The target is a bacterial DUF1330 domain-containing protein.

Target sequence: MSAYVIVEVTVTNPEPYAGYRDLATASVARHGGRFLVRGGQTTTLEGGWQPERFVVIEFPSVEAARAFYYSDDYQEALKVRLANSTGRAFIVEGVAPPA

Starting nanobody, numbered sequentially along the chain: EVQLVESGGGLVQPGGSLRLSCAASGRSISTFLLAWYRQAPGKGRELVAGITTKGSTFYADSVKGRFTISRDNAKNTLYLQMNSLRPEDTAVYYCAAYDVSLGSISRNPKGPKSYWGQGTLVTVSS

In silico complex, binder last:
């Protein structure tokens, strides 16, 4: 089952954050991920909330998503993100593919 | 409080090699995530390669297999070995350092400091 790393971010320091985005691109590719959403425009339908920046990264499994997130290369890039943004991140499992 | 100075750029023919160095002074690089970026004329700056404090490396797809990033913490120096150079590798190459020590601010509006060199020009032309 595919798994998705979801990141909601408010960027506080744009230039260092842009450096993180490049590091993250290389790290995601190294660990077999694929960006499905990367800062695309959002439209609020209900609840009054609109993220500034929303990211969805697909991985082939929860295990792969965790391996990426906790990898040495991503964890160091992550320090740059956390220092230059606020937000939250989580992993969600996808649906099973049709039989 | 970290100064970075790149060297080793120059003119080289396609298929040639160059080795870039980035000498750091002021602080030890041992707690820094290090990277090489490049900027071609009229283009935005892009990541070439990065190397973690523990030595893990990652590369842009366009240079993978041709470029090798390395660090020597004892000499306080970052390197980029560039092989099989192509005209599209022509750019100003910049060394960057990100302070990723545990004492860095995780929620400061200014964030941890990043440091940049002045750049070294690499021209790949016949």
């Amino acid at each position: 089952m595919s798994a998705y790393v979801i990141v909601e971010v408010t960027v506080t320091n744009p230039e260092p954050y842009a450096g993180y985005r490049d590091l993250a691109t290389a790290s995601v590719a190294r660990h077999g991920g694929r960006f499905l959403v990367r800062g695309g425009q959002t439209t609020t339908l209900e609840g009054g909330w609109q993220p500034e920046r929303f990211v969805v990264i697909e991985f082939p499994s929860v295990e792969a998503a965790r391996a990426f997130y906790y990898s040495d290369d991503y964890q160091e890039a992550l320090k740059v993100r956390l220092a230059n943004s606020t937000g939250r991140a989580f992993i969600v499992e996808g649906v099973a593919p049709p039989a | 409080e970290v100064q970075l100075v790149e060297s080793g750029g120059g003119l080289v023919q396609p298929g040639g090699s160059l080795r870039l160095s980035c000498a750091a002074s002021g602080r030890s690089i041992s707690t820094f995530l290090l990277a090489w970026y490049r900027q071609a004329p009229g283009k935005g700056r892009e990541l070439v390669a990065g190397i973690t404090t523990k030595g893990s490396t990652f590369y842009a797809d366009s240079v993978k297999g041709r470029f090798t990033i390395s660090r020597d913490n004892a000499k306080n120096t970052l390197y980029l070995q560039m092989n099989s150079l192509r005209p599209e590798d022509t750019a100003v190459y910049y060394c960057a350092a990100y302070d990723v020590s545990l004492g860095s601010i995780s929620r400061n509006p200014k964030g941890p400091k990043s440091y940049w060199g002045q750049g070294t020009l690499v021209t790949v032309s016949s």

All structures and effects on binding described here are computed predictions, not measurements.

The first design introduces T53I/K110Y into the starting nanobody, which serves as the reference. T53 in CDR2 packs against target E76 and hydrogen-bonds to it through both backbone and side chain, while K110 in CDR3 only grazes target N13. The read on T53I/K110Y is a probable loss in predicted affinity, so the reference stands. No reliable binding geometry emerges. Isoleucine lacks the threonine hydroxyl, which may matter, but this design does not separate the two substitutions.

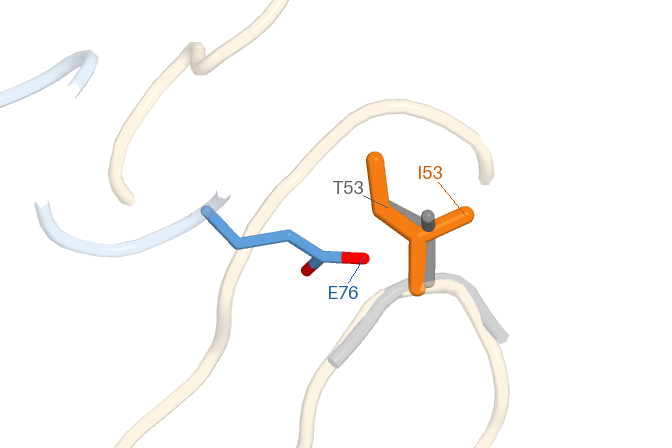
T53I beside target E76, with the old side chain in gray, the new one in orange and the target in blue. Each close-up shows one of several predicted models, with close polar atoms joined by dashes; the text counts only contacts that most of the models share.

L33S/K110Y pairs the same CDR3 substitution with a change at L33, a CDR1 residue resting against target E76. The predicted verdict is that binding worsens, and neither substitution is kept. The new contacts are uncertain, though a small, polar serine plausibly leaves bare some surface that leucine covers.

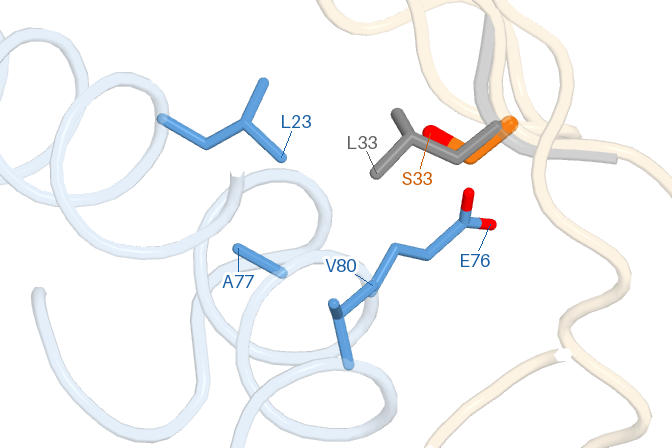
L33S, laid onto the reference pose, with target L23, E76, A77 and V80.

T52R/T53K/I105W alters two CDR2 threonines and a CDR3 isoleucine with no persistent target contact. T52 hydrogen-bonds to target D72 and packs against D72, D73 and E76, while T53 holds target E76. Relative to the reference, this variant is predicted to reduce binding and is dropped. It cannot be placed with confidence. Positive charges might seem suited to an acidic patch, but long side chains may not fit where short hydroxyl-bearing ones do.

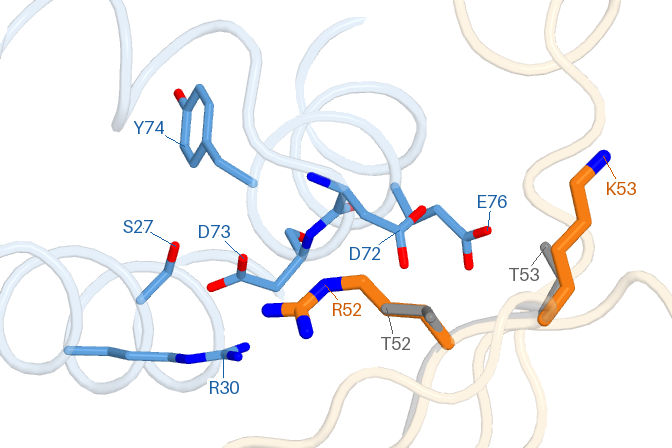
T52R and T53K, laid onto the reference pose, with target S27, R30, D72, D73, Y74 and E76.

T52F/P109A replaces the threonine bonded to target D72 and a CDR3 proline whose backbone hydrogen-bonds to target N13. The prediction reads as a probable loss in affinity, leaving the reference unchanged. The complex is poorly defined. Phenylalanine, like arginine, adds bulk and removes the hydroxyl at position 52, although alanine could also loosen CDR3.

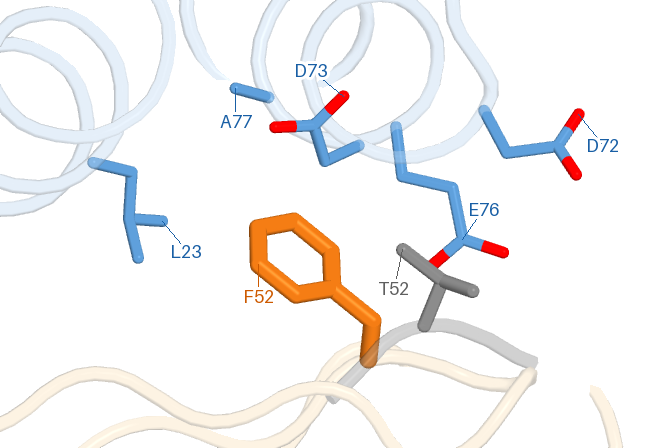
T52F with target L23, D72, D73, E76 and A77.

L33F/K54S/N108Y spans all three CDRs. L33 lies against target E76, K54 lies against target D72, and N108 brushes target N13 and A83. The computed verdict is weaker binding, and the set is discarded. Without a dependable pose the cause is open, with crowding at position 33 and loss of a positive charge near target D72 both plausible.

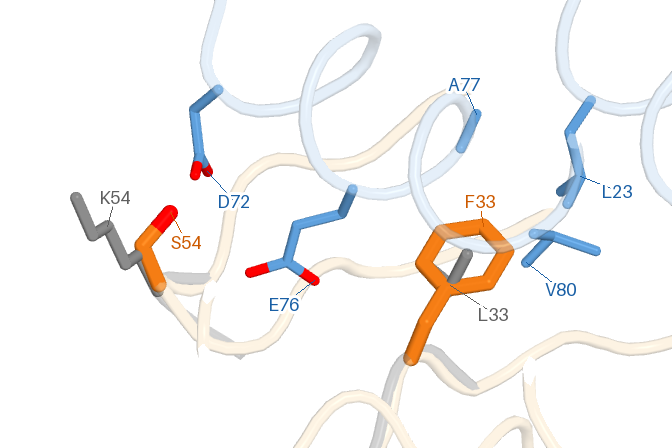
L33F and K54S, laid onto the reference pose, with target L23, D72, E76, A77 and V80.

T53I is next made alone, at the threonine hydrogen-bonded to target E76. Its modelled effect is to reduce binding, and the reference retains T53. Although the variant has no well-defined pose, it shows that T53I is unfavorable without K110Y. Isoleucine keeps the branched shape of threonine but is larger and cannot donate a side-chain hydrogen bond to a carboxylate, which likely explains the cost.

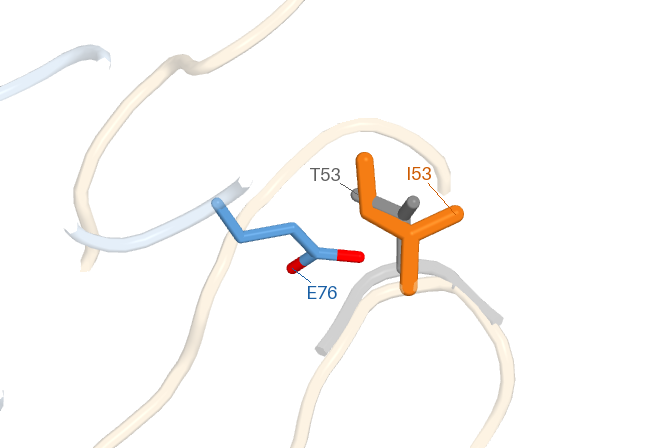
The single substitution T53I beside target E76.

K54Y/S106F places aromatic rings at K54, which contacts target D72, and at S106 in CDR3, which only just reaches target L82. The read is a probable drop in predicted affinity, so the pair is not adopted. Neither ring can be located reliably. Charge is again removed near target D72, but S106F may contribute as well.

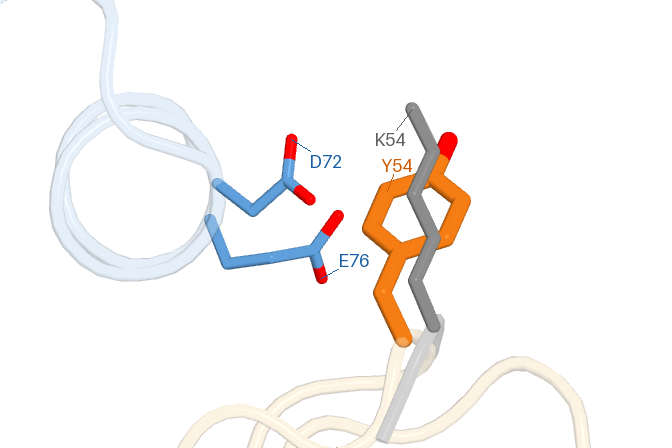
K54Y with target D72 and E76.

L33G/I105W removes the leucine side chain that meets target E76 and enlarges I105, which has no stable partner on the target. The verdict on predicted binding is a decline, and the reference holds. The binding mode is unresolved. Serine, phenylalanine and glycine at position 33 all occur in unfavorable designs, suggesting that leucine fits well, though none is tested alone.

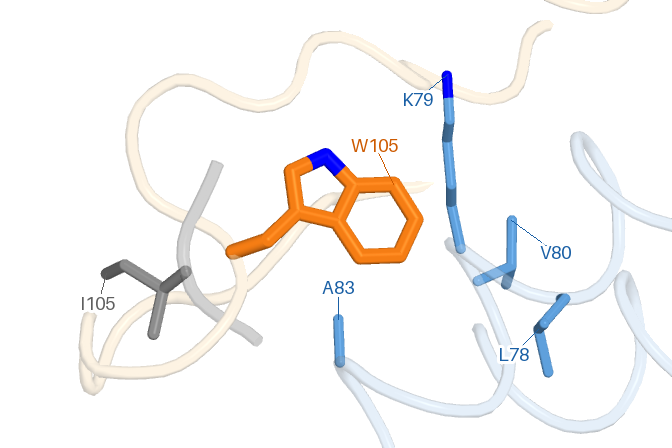
I105W with target L78, K79, V80 and A83.

V100Y changes a CDR3 valine that packs against target K79 and hydrogen-bonds to it through the binder backbone. Compared with the reference, V100Y is expected to reduce binding and is set aside. No trustworthy contacts are obtained. The tyrosine ring may be too large for the space against this target helix.

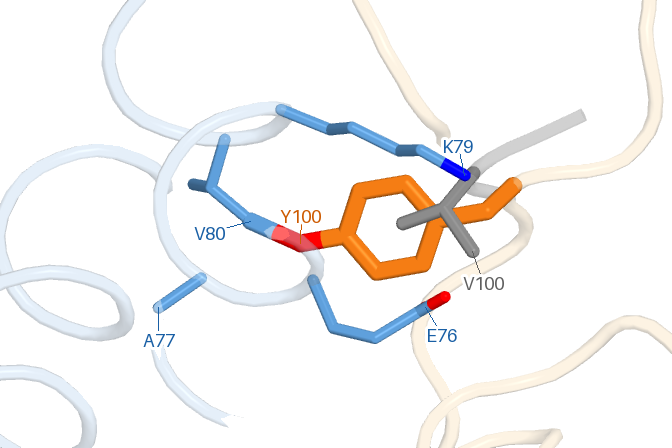
V100Y with target E76, A77, K79 and V80.

T53N offers target E76 an amide in place of the threonine hydroxyl that bonds to it. The prediction points to a probable loss in affinity, and T53 stays. The variant's placement is uncertain. Since both isoleucine and asparagine fall short, the position seems to need the particular size and hydroxyl geometry of threonine, beyond polarity alone.

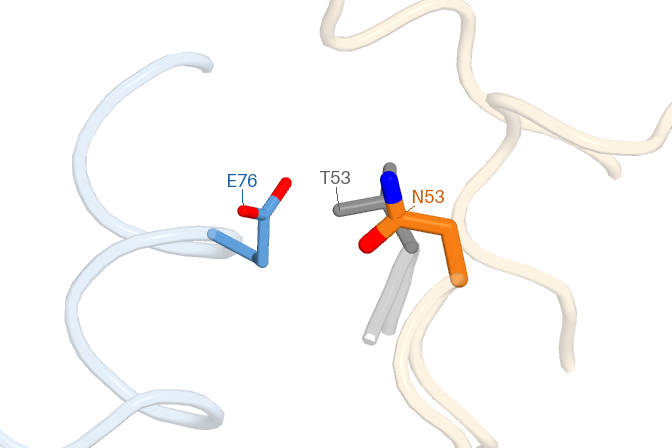
T53N beside target E76.

V100I/K110Y/S114R lies entirely in CDR3, where V100 contacts target K79, K110 skims target N13, and S114 makes no lasting contact. The predicted verdict is improved binding, and this design becomes the reference. R114 forms a salt bridge with target E15. I100 packs against target E76 and K79, without the earlier backbone hydrogen bond, and Y110 has no consistent partner. Elsewhere, binder Y37 gains a hydrogen bond to target D22, and binder I105 meets target K79. The charge pair and the modestly larger aliphatic side chain are likely contributors, though their shares are unknown.

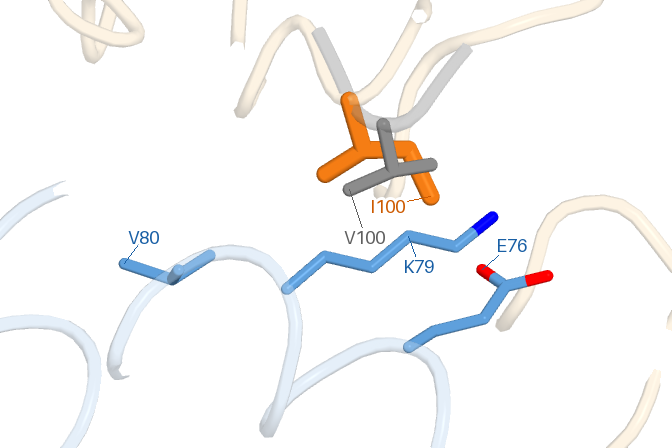
V100I with target E76, K79 and V80.

Y59F removes the hydroxyl from a CDR2 tyrosine in marginal contact with target A26. Its computed effect is to improve binding, so it joins the reference. F59 remains just as marginal, and binder I105 no longer packs against target K79. The contacts do not explain the gain.

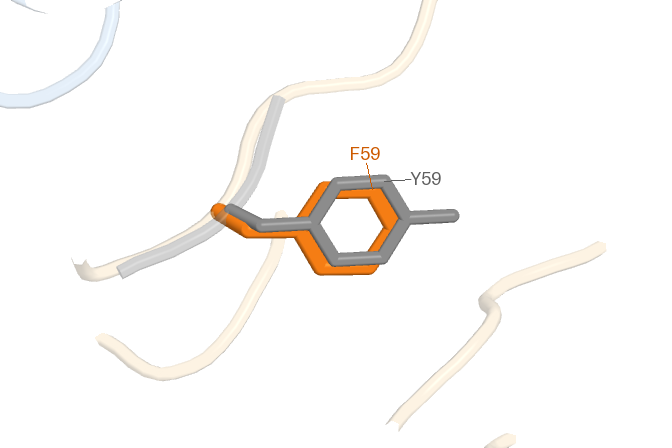
Y59F, with no target residue close enough to be drawn.

S28T/F59Y/R114S combines two reversions with a change at S28, a CDR1 residue without regular target contact. F59 grazes target A26, while R114 in this reference forms salt bridges with target E15 and D22 and hydrogen-bonds to the E15 backbone. The read is a probable loss in modelled affinity, and the reference is kept. Neither T28 nor S114 engages the target, and Y59 stays peripheral. Binder Y37 trades its hydrogen bond to target D22 for one to the G19 backbone, and binder L33 and Y98 lose packing against target L23 and G19, respectively. Removal of the arginine is the most evident explanation, but it is not isolated.

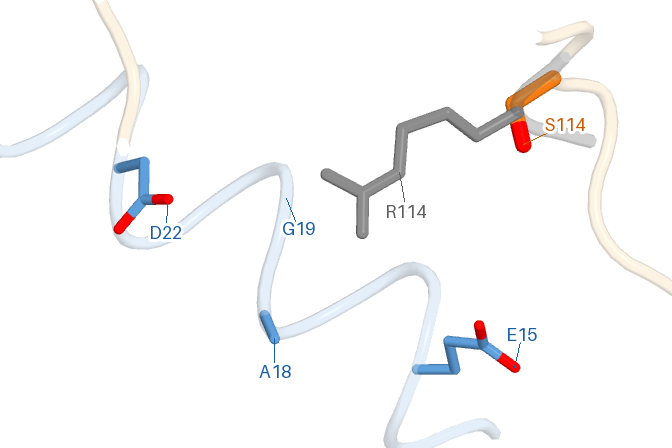
R114S with target E15, A18, G19 and D22.

L33V/Y98F/I100V trims three side chains. L33 touches target L23 and E76, Y98 in CDR3 touches target G19 and V80, and I100 touches target E76 and K79. The predicted verdict is much weaker binding, and none is carried forward. No credible pose is found. Individually conservative changes may together remove too much from the center of the interface, or one may dominate.

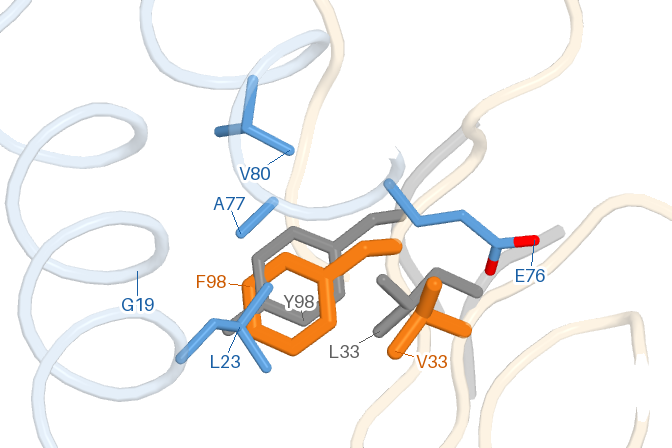
Y98F and L33V with target G19, L23, E76, A77 and V80.

K54F/P112V/R114G replaces the lysine against target D72, a CDR3 proline against target A83, and the arginine paired with target E15 and D22. Relative to the reference, the variant is predicted to reduce binding sharply and is rejected. Its contacts cannot be assigned. Losing two positive charges that face acidic residues is a reasonable explanation, while the role of V112 is unknown.

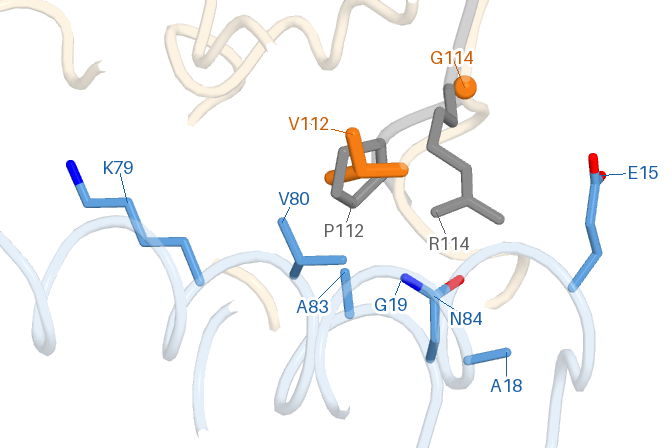
P112V and R114G with target E15, A18, G19, K79, V80, A83 and N84.

T53I/F59Y/R114S changes the threonine bonded to target E76, the phenylalanine near target A26, and the arginine bridging target E15 and D22. The prediction reads as a large probable loss in affinity, and the reference is unchanged. The variant settles into no clear pose. It presumably weakens polar anchors on both sides of the site while also undoing the favorable Y59F.

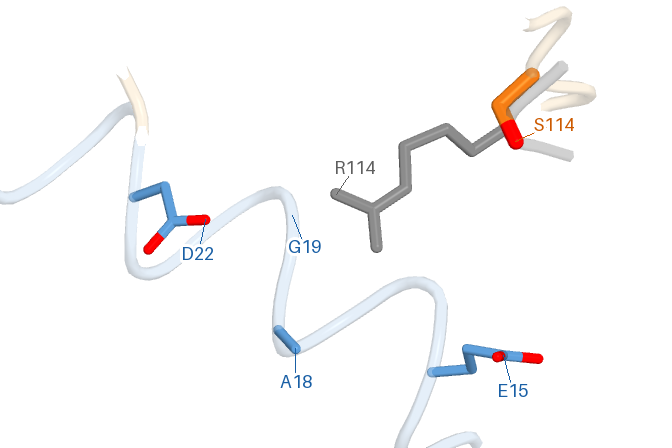
R114S in the T53I/F59Y/R114S design, with target E15, A18, G19 and D22.

S104P/P112L adds one proline to CDR3 and removes another. S104 has no sustained target contact, and P112 rests on target A83. The computed verdict is stronger binding, making this the new reference. L112 still meets target A83, and P104 remains unengaged. Binder Y98 exchanges its packing against target G19 for packing against P16 and a hydrogen bond to the P16 backbone. The relocated proline may favor a loop shape that seats Y98 better, although neither substitution can be credited alone.

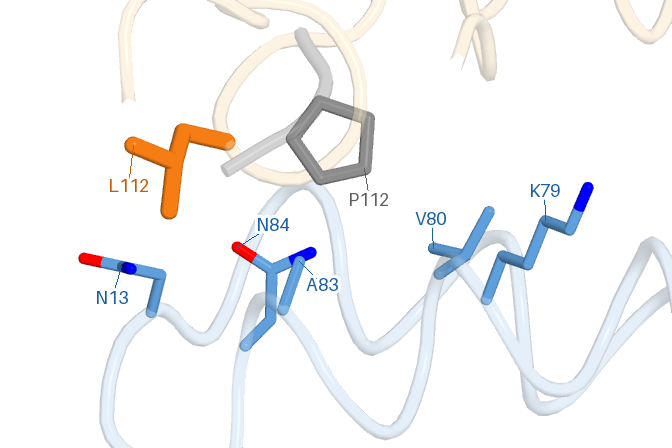
P112L with target N13, K79, V80, A83 and N84.

Y98F removes only the hydroxyl of the tyrosine that now bonds to the target P16 backbone and packs against target P16 and V80. Its predicted effect is to reduce binding greatly, so Y98 is retained. F98 keeps target V80 but leaves P16 for G19 and L23. Binder S56 and F58 lose packing against target D73 and S27, respectively, and binder W116 loses a hydrogen bond to target E15. These scattered losses suggest that the hydroxyl helps set the position of the whole nanobody.

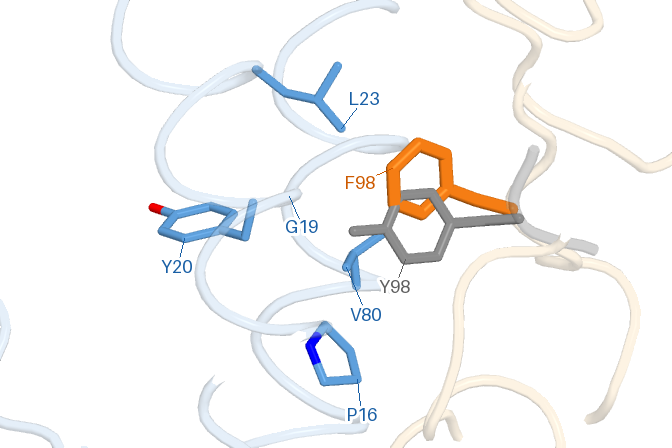
Y98F with target P16, G19, Y20, L23 and V80.

The best design overall carries Y59F/V100I/S104P/K110Y/P112L/S114R. It has a confidently modelled interface and is predicted to bind far better than the starting nanobody.

Final sequence: EVQLVESGGGLVQPGGSLRLSCAASGRSISTFLLAWYRQAPGKGRELVAGITTKGSTFFADSVKGRFTISRDNAKNTLYLQMNSLRPEDTAVYYCAAYDISLGPISRNPYGLKRYWGQGTLVTVSS

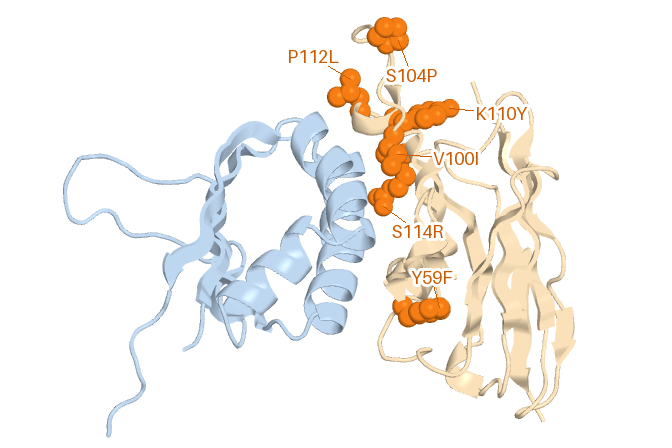
The final complex, with the target in pale blue, the binder in pale orange and side chains that differ from the start as orange spheres.

For this largely helical, acidic site, the predictions favor precisely placed polar groups around a closely fitted hydrophobic center. In CDR2, the short hydroxyl side chains of T52, T53 and S56 bond to target D72 and E76, with K54 alongside and the T57 backbone bonded to target R30. Across the interface, binder R114 and W116 engage target E15, Y37 bonds to target D22, and Y98 bonds to the target P16 backbone. Single substitutions give the clearest support for threonine at 53 and tyrosine at 98.

Between these anchors, binder L33, L47 and F58 cover target L23, while medium-sized aliphatic residues at 100 and 112 suit the target helix running from E76 to A83. Phenylalanine is preferred to tyrosine at 59, for no visible reason. The predictions argue against removing the hydroxyl at 53 or 98 and against a ring as large as tyrosine at 100. On the less direct evidence of combined substitutions, they also disfavor bulk at 52, resizing L33, and giving up the positive charges at 54 and 114.